The surface this nanobody covers on an ATPase from a Lentimicrobiaceae bacterium is built from several helices and their neighboring loops, and it mixes aromatic and aliphatic side chains with charged ones. All structures here are modeled, so read every effect on binding as a prediction, not a measurement.

Target sequence: MFKVAITGPESTGKSTLAEKLAHHYKTDFVPEYSRTYLENFEGRYTEDDVVEIAKGQHNLILEEERKLSAKTQQVTSLLIADTEIVVCKIWVEYVFKHSNTIIDEILKQQDFDLYLLCDIDLPWTYDPLRENPNIEERKELFEIYRNTLEQMKVPFEIVSGDNEVRVNNAIKVIEKYRHE

Starting nanobody: QVQLQESGGGLVQAGGSLRLSCAASERTSSFAEVGWFRQGPGKEREFAAAIQAFFGNPYYADSVKGRFTISRDNDKNTVYLQMNSLKPDDTAVYYCAAADPNSSDGTPTESDYDYWGQGTQVTVSS

Residues are numbered sequentially along each chain, without an antibody numbering scheme. Each variant is made from, and compared with, the best design up to that point, which we call the parent sequence.

We begin with P101W and D112E, both in CDR3. The proline rests on the target's V95, F96 and K97, and the aspartate forms a salt bridge with target R44. The binder with these substitutions is predicted to match the parent sequence, which we keep. W101 still lies against F96 and K97, and E112 preserves the salt bridge. The new side chains apparently do much the same jobs as the old.

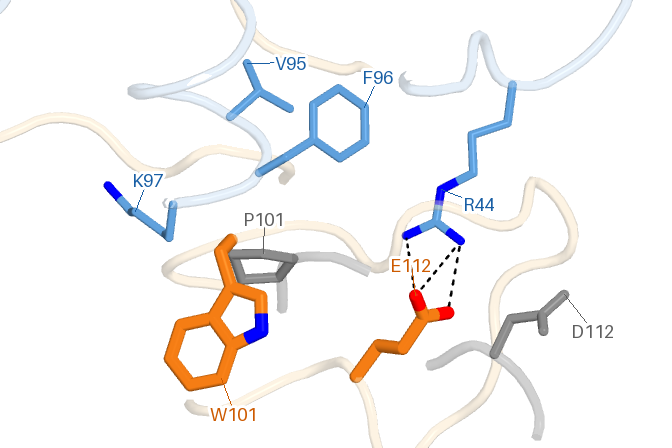
P101W and D112E near target R44, V95, F96 and K97, with old side chains gray, new ones orange and target residues blue. In every panel, a dashed line is a polar contact in that particular model; the description keeps to bonds found in a majority of the models.

Next come S29E in CDR1 and F54K in CDR2. The serine hydrogen-bonds to target E137, while the phenylalanine sits in a hydrophobic patch formed by the target's V87, I90, W91, Y94 and V95. My read on the models: probably a loss in affinity, so the parent stays. K54 reaches E137 for a salt bridge but leaves V87 and I90, and E29 brings its negative charge close to that same glutamate. Poorer packing and repulsion could both contribute.

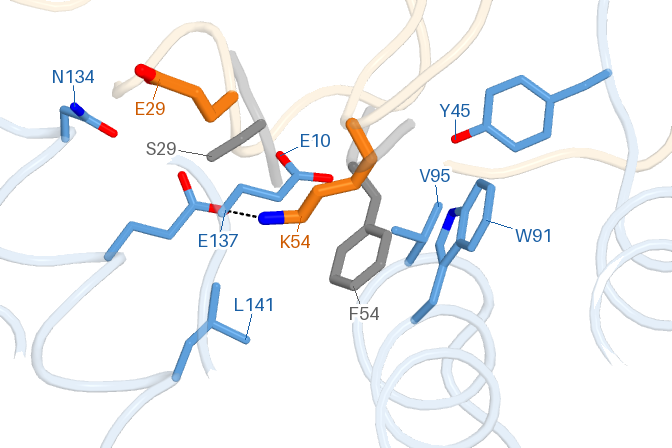
F54K and S29E, with target residues including W91, V95 and E137.

Consider F55L with Y113K. In CDR2, F55 contacts the target's E10, S34, L38 and W91; in CDR3, Y113 only grazes target R44. The predicted effect on the binder's hold is to loosen it, and neither substitution is kept. L55 loses S34, and its backbone hydrogen bond moves from target Y45 to E131. K113 finds no stable partner, and binder D112 loses its salt bridge. Leucine may fill the site less well than a ring, though the lysine could share the blame.

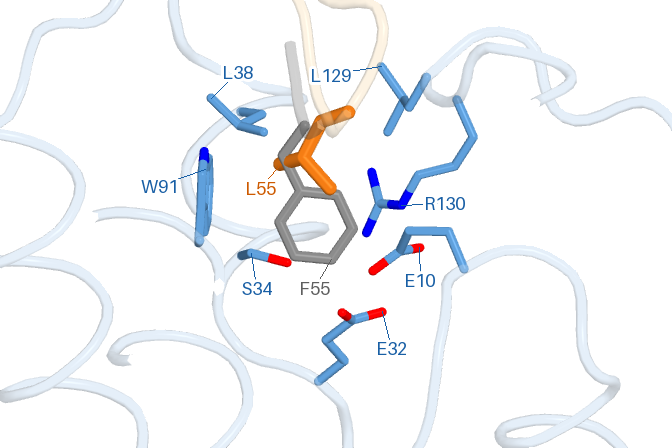
F55L, with target residues including E10, S34, L38, W91 and R130.

S104W and D112W put two tryptophans into CDR3. S104 brushes the target's R44 and T46, and D112 pairs with R44. This variant's predicted affinity stays about level with the parent sequence, which remains in place. W104 hydrogen-bonds to R44 through its backbone, and W112 lies against the arginine without a salt bridge. Either that bridge is dispensable or the new contacts compensate for it.

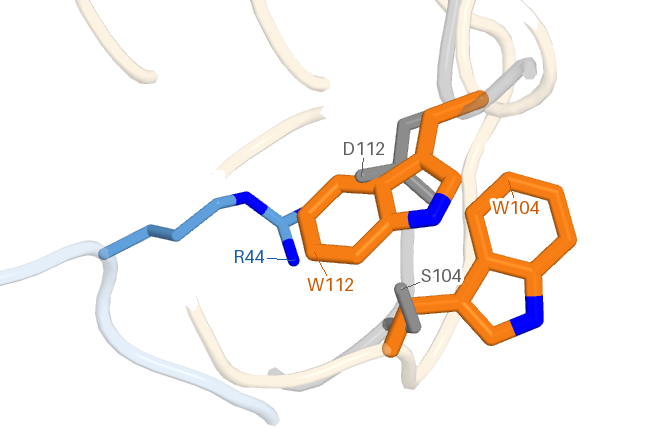
S104W and D112W beside target R44.

Now take N57H and S104N. In CDR2, N57 hydrogen-bonds to the backbone of target L38, while S104 has only its glancing contacts. In the model, this pair raises affinity, and the variant becomes the parent sequence. H57 nestles against the target's L38, F41 and Y45 and hydrogen-bonds to the backbone of G43. Binder K65 also gains a salt bridge with target E42. Since N104 hardly reaches the target, the likelier contributor is histidine, whose ring offers both packing surface and polar atoms.

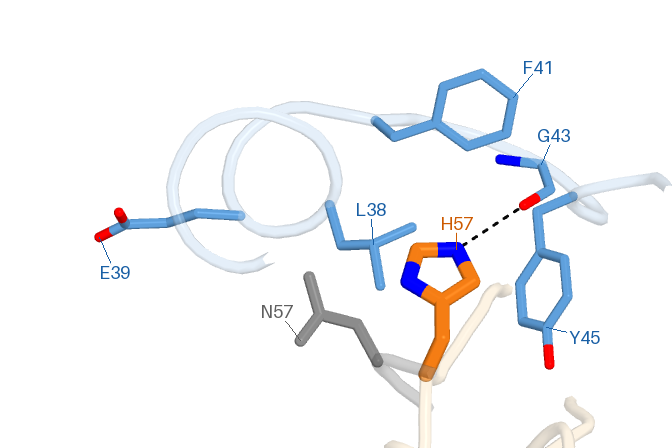
N57H, with target residues including L38, F41, G43 and Y45.

The next variant carries F55Y and D105S. F55 lies among the target's E10, S34, L38 and W91, and D105 in CDR3 skims target R44 and T46. This binder is predicted to outbind the parent sequence, so both substitutions go forward. Y55 retains the ring's contacts and adds hydrogen bonds to target E32 and S34, while the backbone of S105 bonds to R44. A hydroxyl plausibly suits this partly polar site, although the two effects cannot be separated.

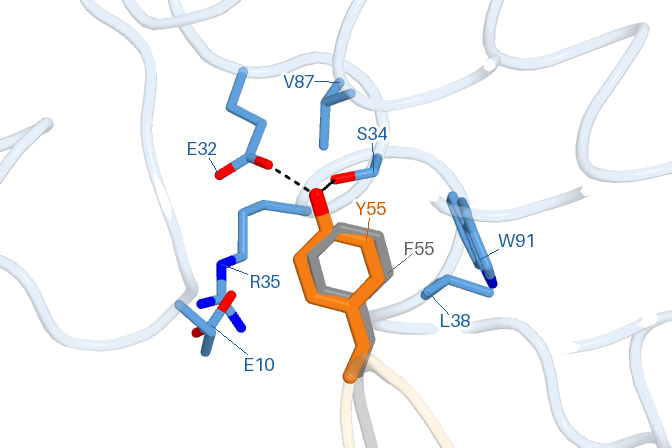
F55Y, with target residues including E10, E32, S34, L38 and W91.

N104D and Y113R alter two residues with only faint contacts, to target T46 and R44 respectively. The models suggest probably a loss in affinity, and the parent stands. D104 has no lasting contact, while R113 places a positive charge near R44. Repulsion between the arginines is a reasonable explanation.

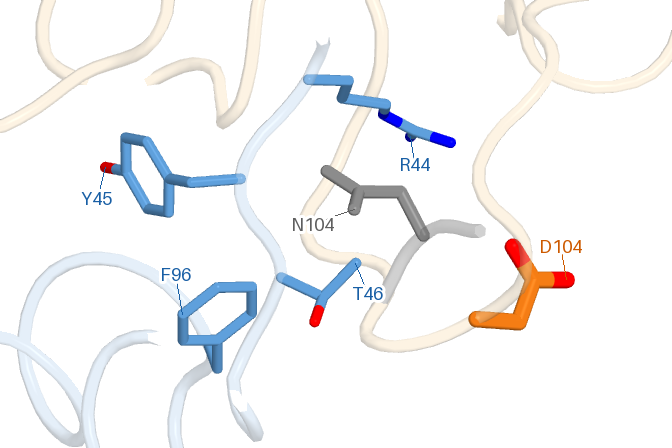
N104D, with target R44, Y45, T46 and F96.

Now we pair F54V with Y113E. F54 covers the target's V87, I90, W91 and Y94, and Y113 still just grazes R44. The predicted hold on the target is far looser, so we discard both. E113 forms a salt bridge with R44, but V54 touches only W91 and V95. As with lysine at this position, contact with V87 and I90 disappears, which suggests that the patch needs a large hydrophobic side chain.

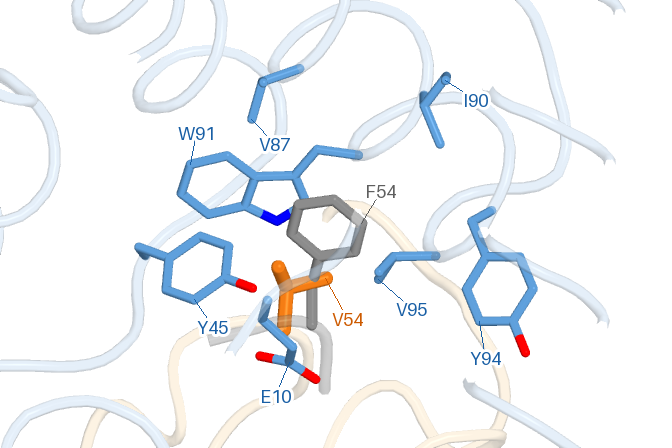
F54V, with target residues including V87, I90, W91, Y94 and V95.

Next are Q52N and S105N. In CDR2, Q52 lies against the target's R44 and Y45 and hydrogen-bonds to the Y45 backbone; S105 bonds to R44 through its own backbone. The variant's predicted affinity sinks far below that of the parent sequence, which we retain. The model cannot place this binder reliably, so there are no new contacts to interpret. Asparagine, one carbon shorter than glutamine, might fall short of Y45, but that is conjecture.

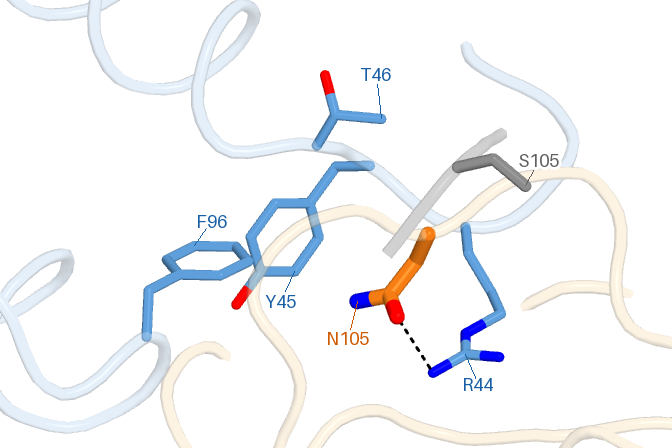
S105N, with target R44, Y45, T46 and F96.

E33L and T107S come next. In CDR1, E33 forms a salt bridge with target R44, which T107 in CDR3 scarcely meets. Together they lower predicted affinity sharply, and the parent is unchanged. Again no trustworthy binding geometry emerges. Leucine cannot balance the arginine's charge, making E33L the more natural suspect, though it is not tested alone.

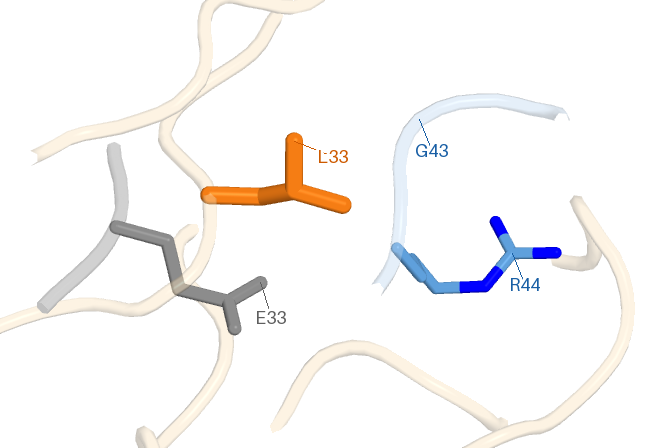
E33L, with target G43 and R44.

Consider Y55E with Y59S, both in CDR2. Y55 packs against target L38 and W91 and hydrogen-bonds to E32 and S34; Y59 lies along target G43 and R44, hydrogen-bonding to the latter. This binder is predicted to underperform the parent sequence by a wide margin and is set aside. E55 sits near the target's acidic E10 and E32, S59 bonds only to the G43 backbone, and the whole binder shifts. Charge repulsion and the loss of both rings probably combine.

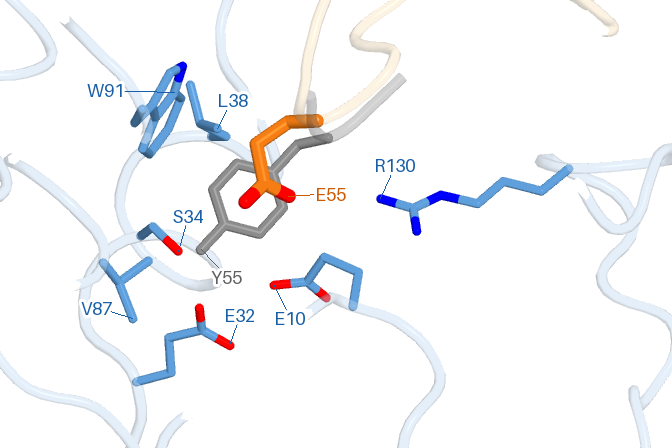
Y55E, with target residues including E10, E32, S34, L38 and W91.

G56D and G106P replace two glycines. G56 in CDR2 has no consistent contact, and G106 in CDR3 lightly touches target R44 and T46. My read on the prediction: probably a gain in affinity, making this the new parent sequence. D56 hydrogen-bonds to target N134, despite lying near the acidic E137, and P106 rests on T46. Elsewhere, binder R72 pairs with target E137, binder D100 pairs with target K97, and binder N102 makes a backbone hydrogen bond with target V95. Replacing flexible glycines may settle the loops into a better fit.

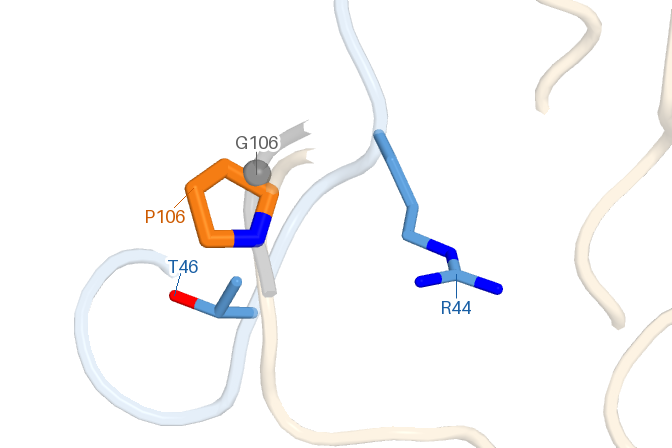
G106P, with target R44 and T46.

D100V and P101A change neighbors in CDR3. D100 has its salt bridge with target K97, and P101 contacts target F96 and K97. The modeled hold is neither tighter nor looser, so we keep the parent. V100 only brushes the target, and A101 retains just K97. Contacts are lost at little apparent cost, suggesting that these side chains contribute modestly.

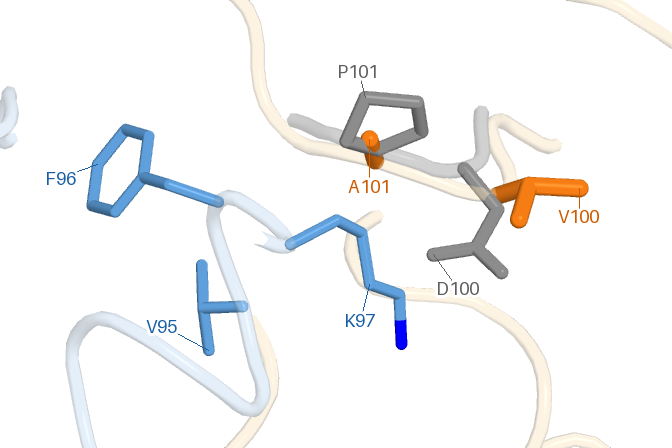
P101A and D100V, with target V95, F96 and K97.

Now take S103E and Y113P in CDR3. S103 skims target R44 and F96, and in this parent Y113 hydrogen-bonds to R44. The variant's predicted affinity falls far below the parent sequence, and it is dropped. E103 makes only fleeting contacts and P113 no steady ones, while binder Y59 loses its hydrogen bond to R44 and D100 its bridge to K97. Such scattered losses suggest that proline may distort the loop, though the glutamate could also matter.

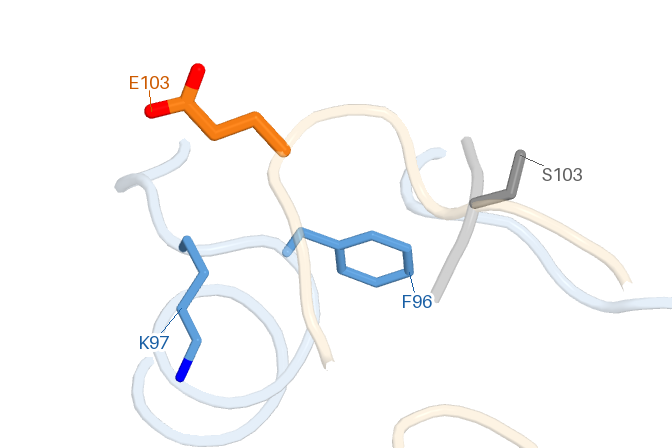
S103E near target F96 and K97, with the old binder laid onto the new pose.

P101T and N104D also fall in CDR3. P101 lies on target F96 and K97, and N104 now contacts F96 and hydrogen-bonds to both the side chain and backbone of target E47. These substitutions leave predicted affinity about unchanged, and the parent stays. T101 keeps the proline's partners. D104 retains the backbone bond but sits near E47's negative charge, and the D100 salt bridge disappears. This tolerance hints that Y113R drove the earlier loss with N104D, although the parent differed then.

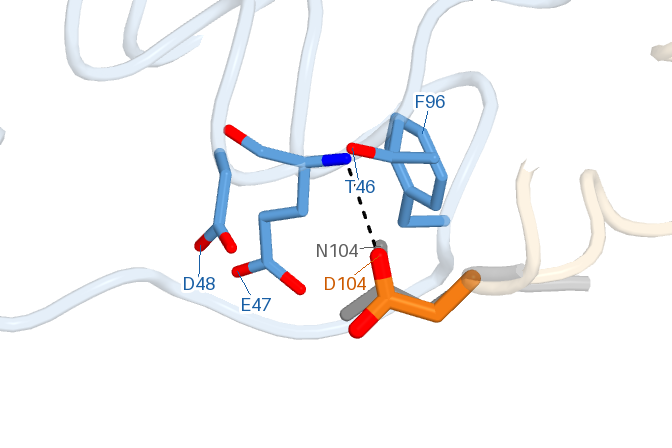
N104D, with target T46, E47, D48 and F96.

The best design therefore carries F55Y, G56D, N57H, S104N, D105S and G106P. It has a confidently modeled interface and is predicted to bind far better than the starting nanobody.

Final sequence: QVQLQESGGGLVQAGGSLRLSCAASERTSSFAEVGWFRQGPGKEREFAAAIQAFYDHPYYADSVKGRFTISRDNDKNTVYLQMNSLKPDDTAVYYCAAADPNSNSPTPTESDYDYWGQGTQVTVSS

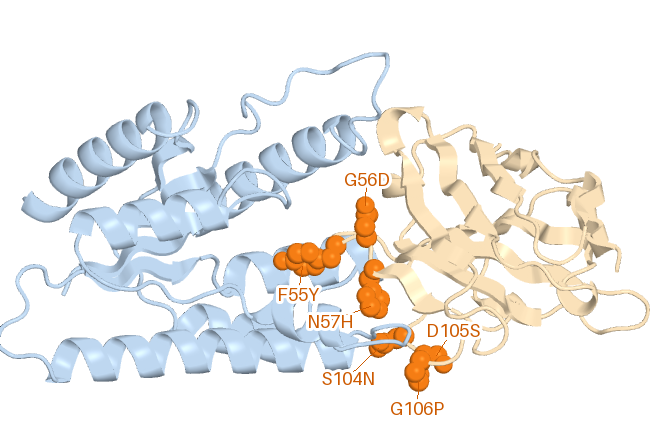
The final complex, with the target pale blue, the binder pale orange and side chains that differ from the start as orange spheres.

What does this target want? Because the substitutions come in pairs, single-position lessons are inferences, but the predictions favor an aromatic CDR2. Keep a large hydrophobic ring at binder position 54 for the target's V87, I90, W91 and Y94. Favor tyrosine at 55, where it can pack and hydrogen-bond to target E32 and S34, and histidine at 57 against target L38, F41 and Y45. Around target R44 and Y45, preserve the binder's acidic E33 and the hydrogen-bonding Q52, Y59 and Y113.

The models also favor the binder's D56 with P106 over glycines, and leave room for variation at 100, 101, 104 and 112. They argue against small or charged side chains at 54, an acid at 55, and a positive charge or proline at 113. Above all, they discourage giving up aromatic packing in CDR2 in exchange for a new salt bridge.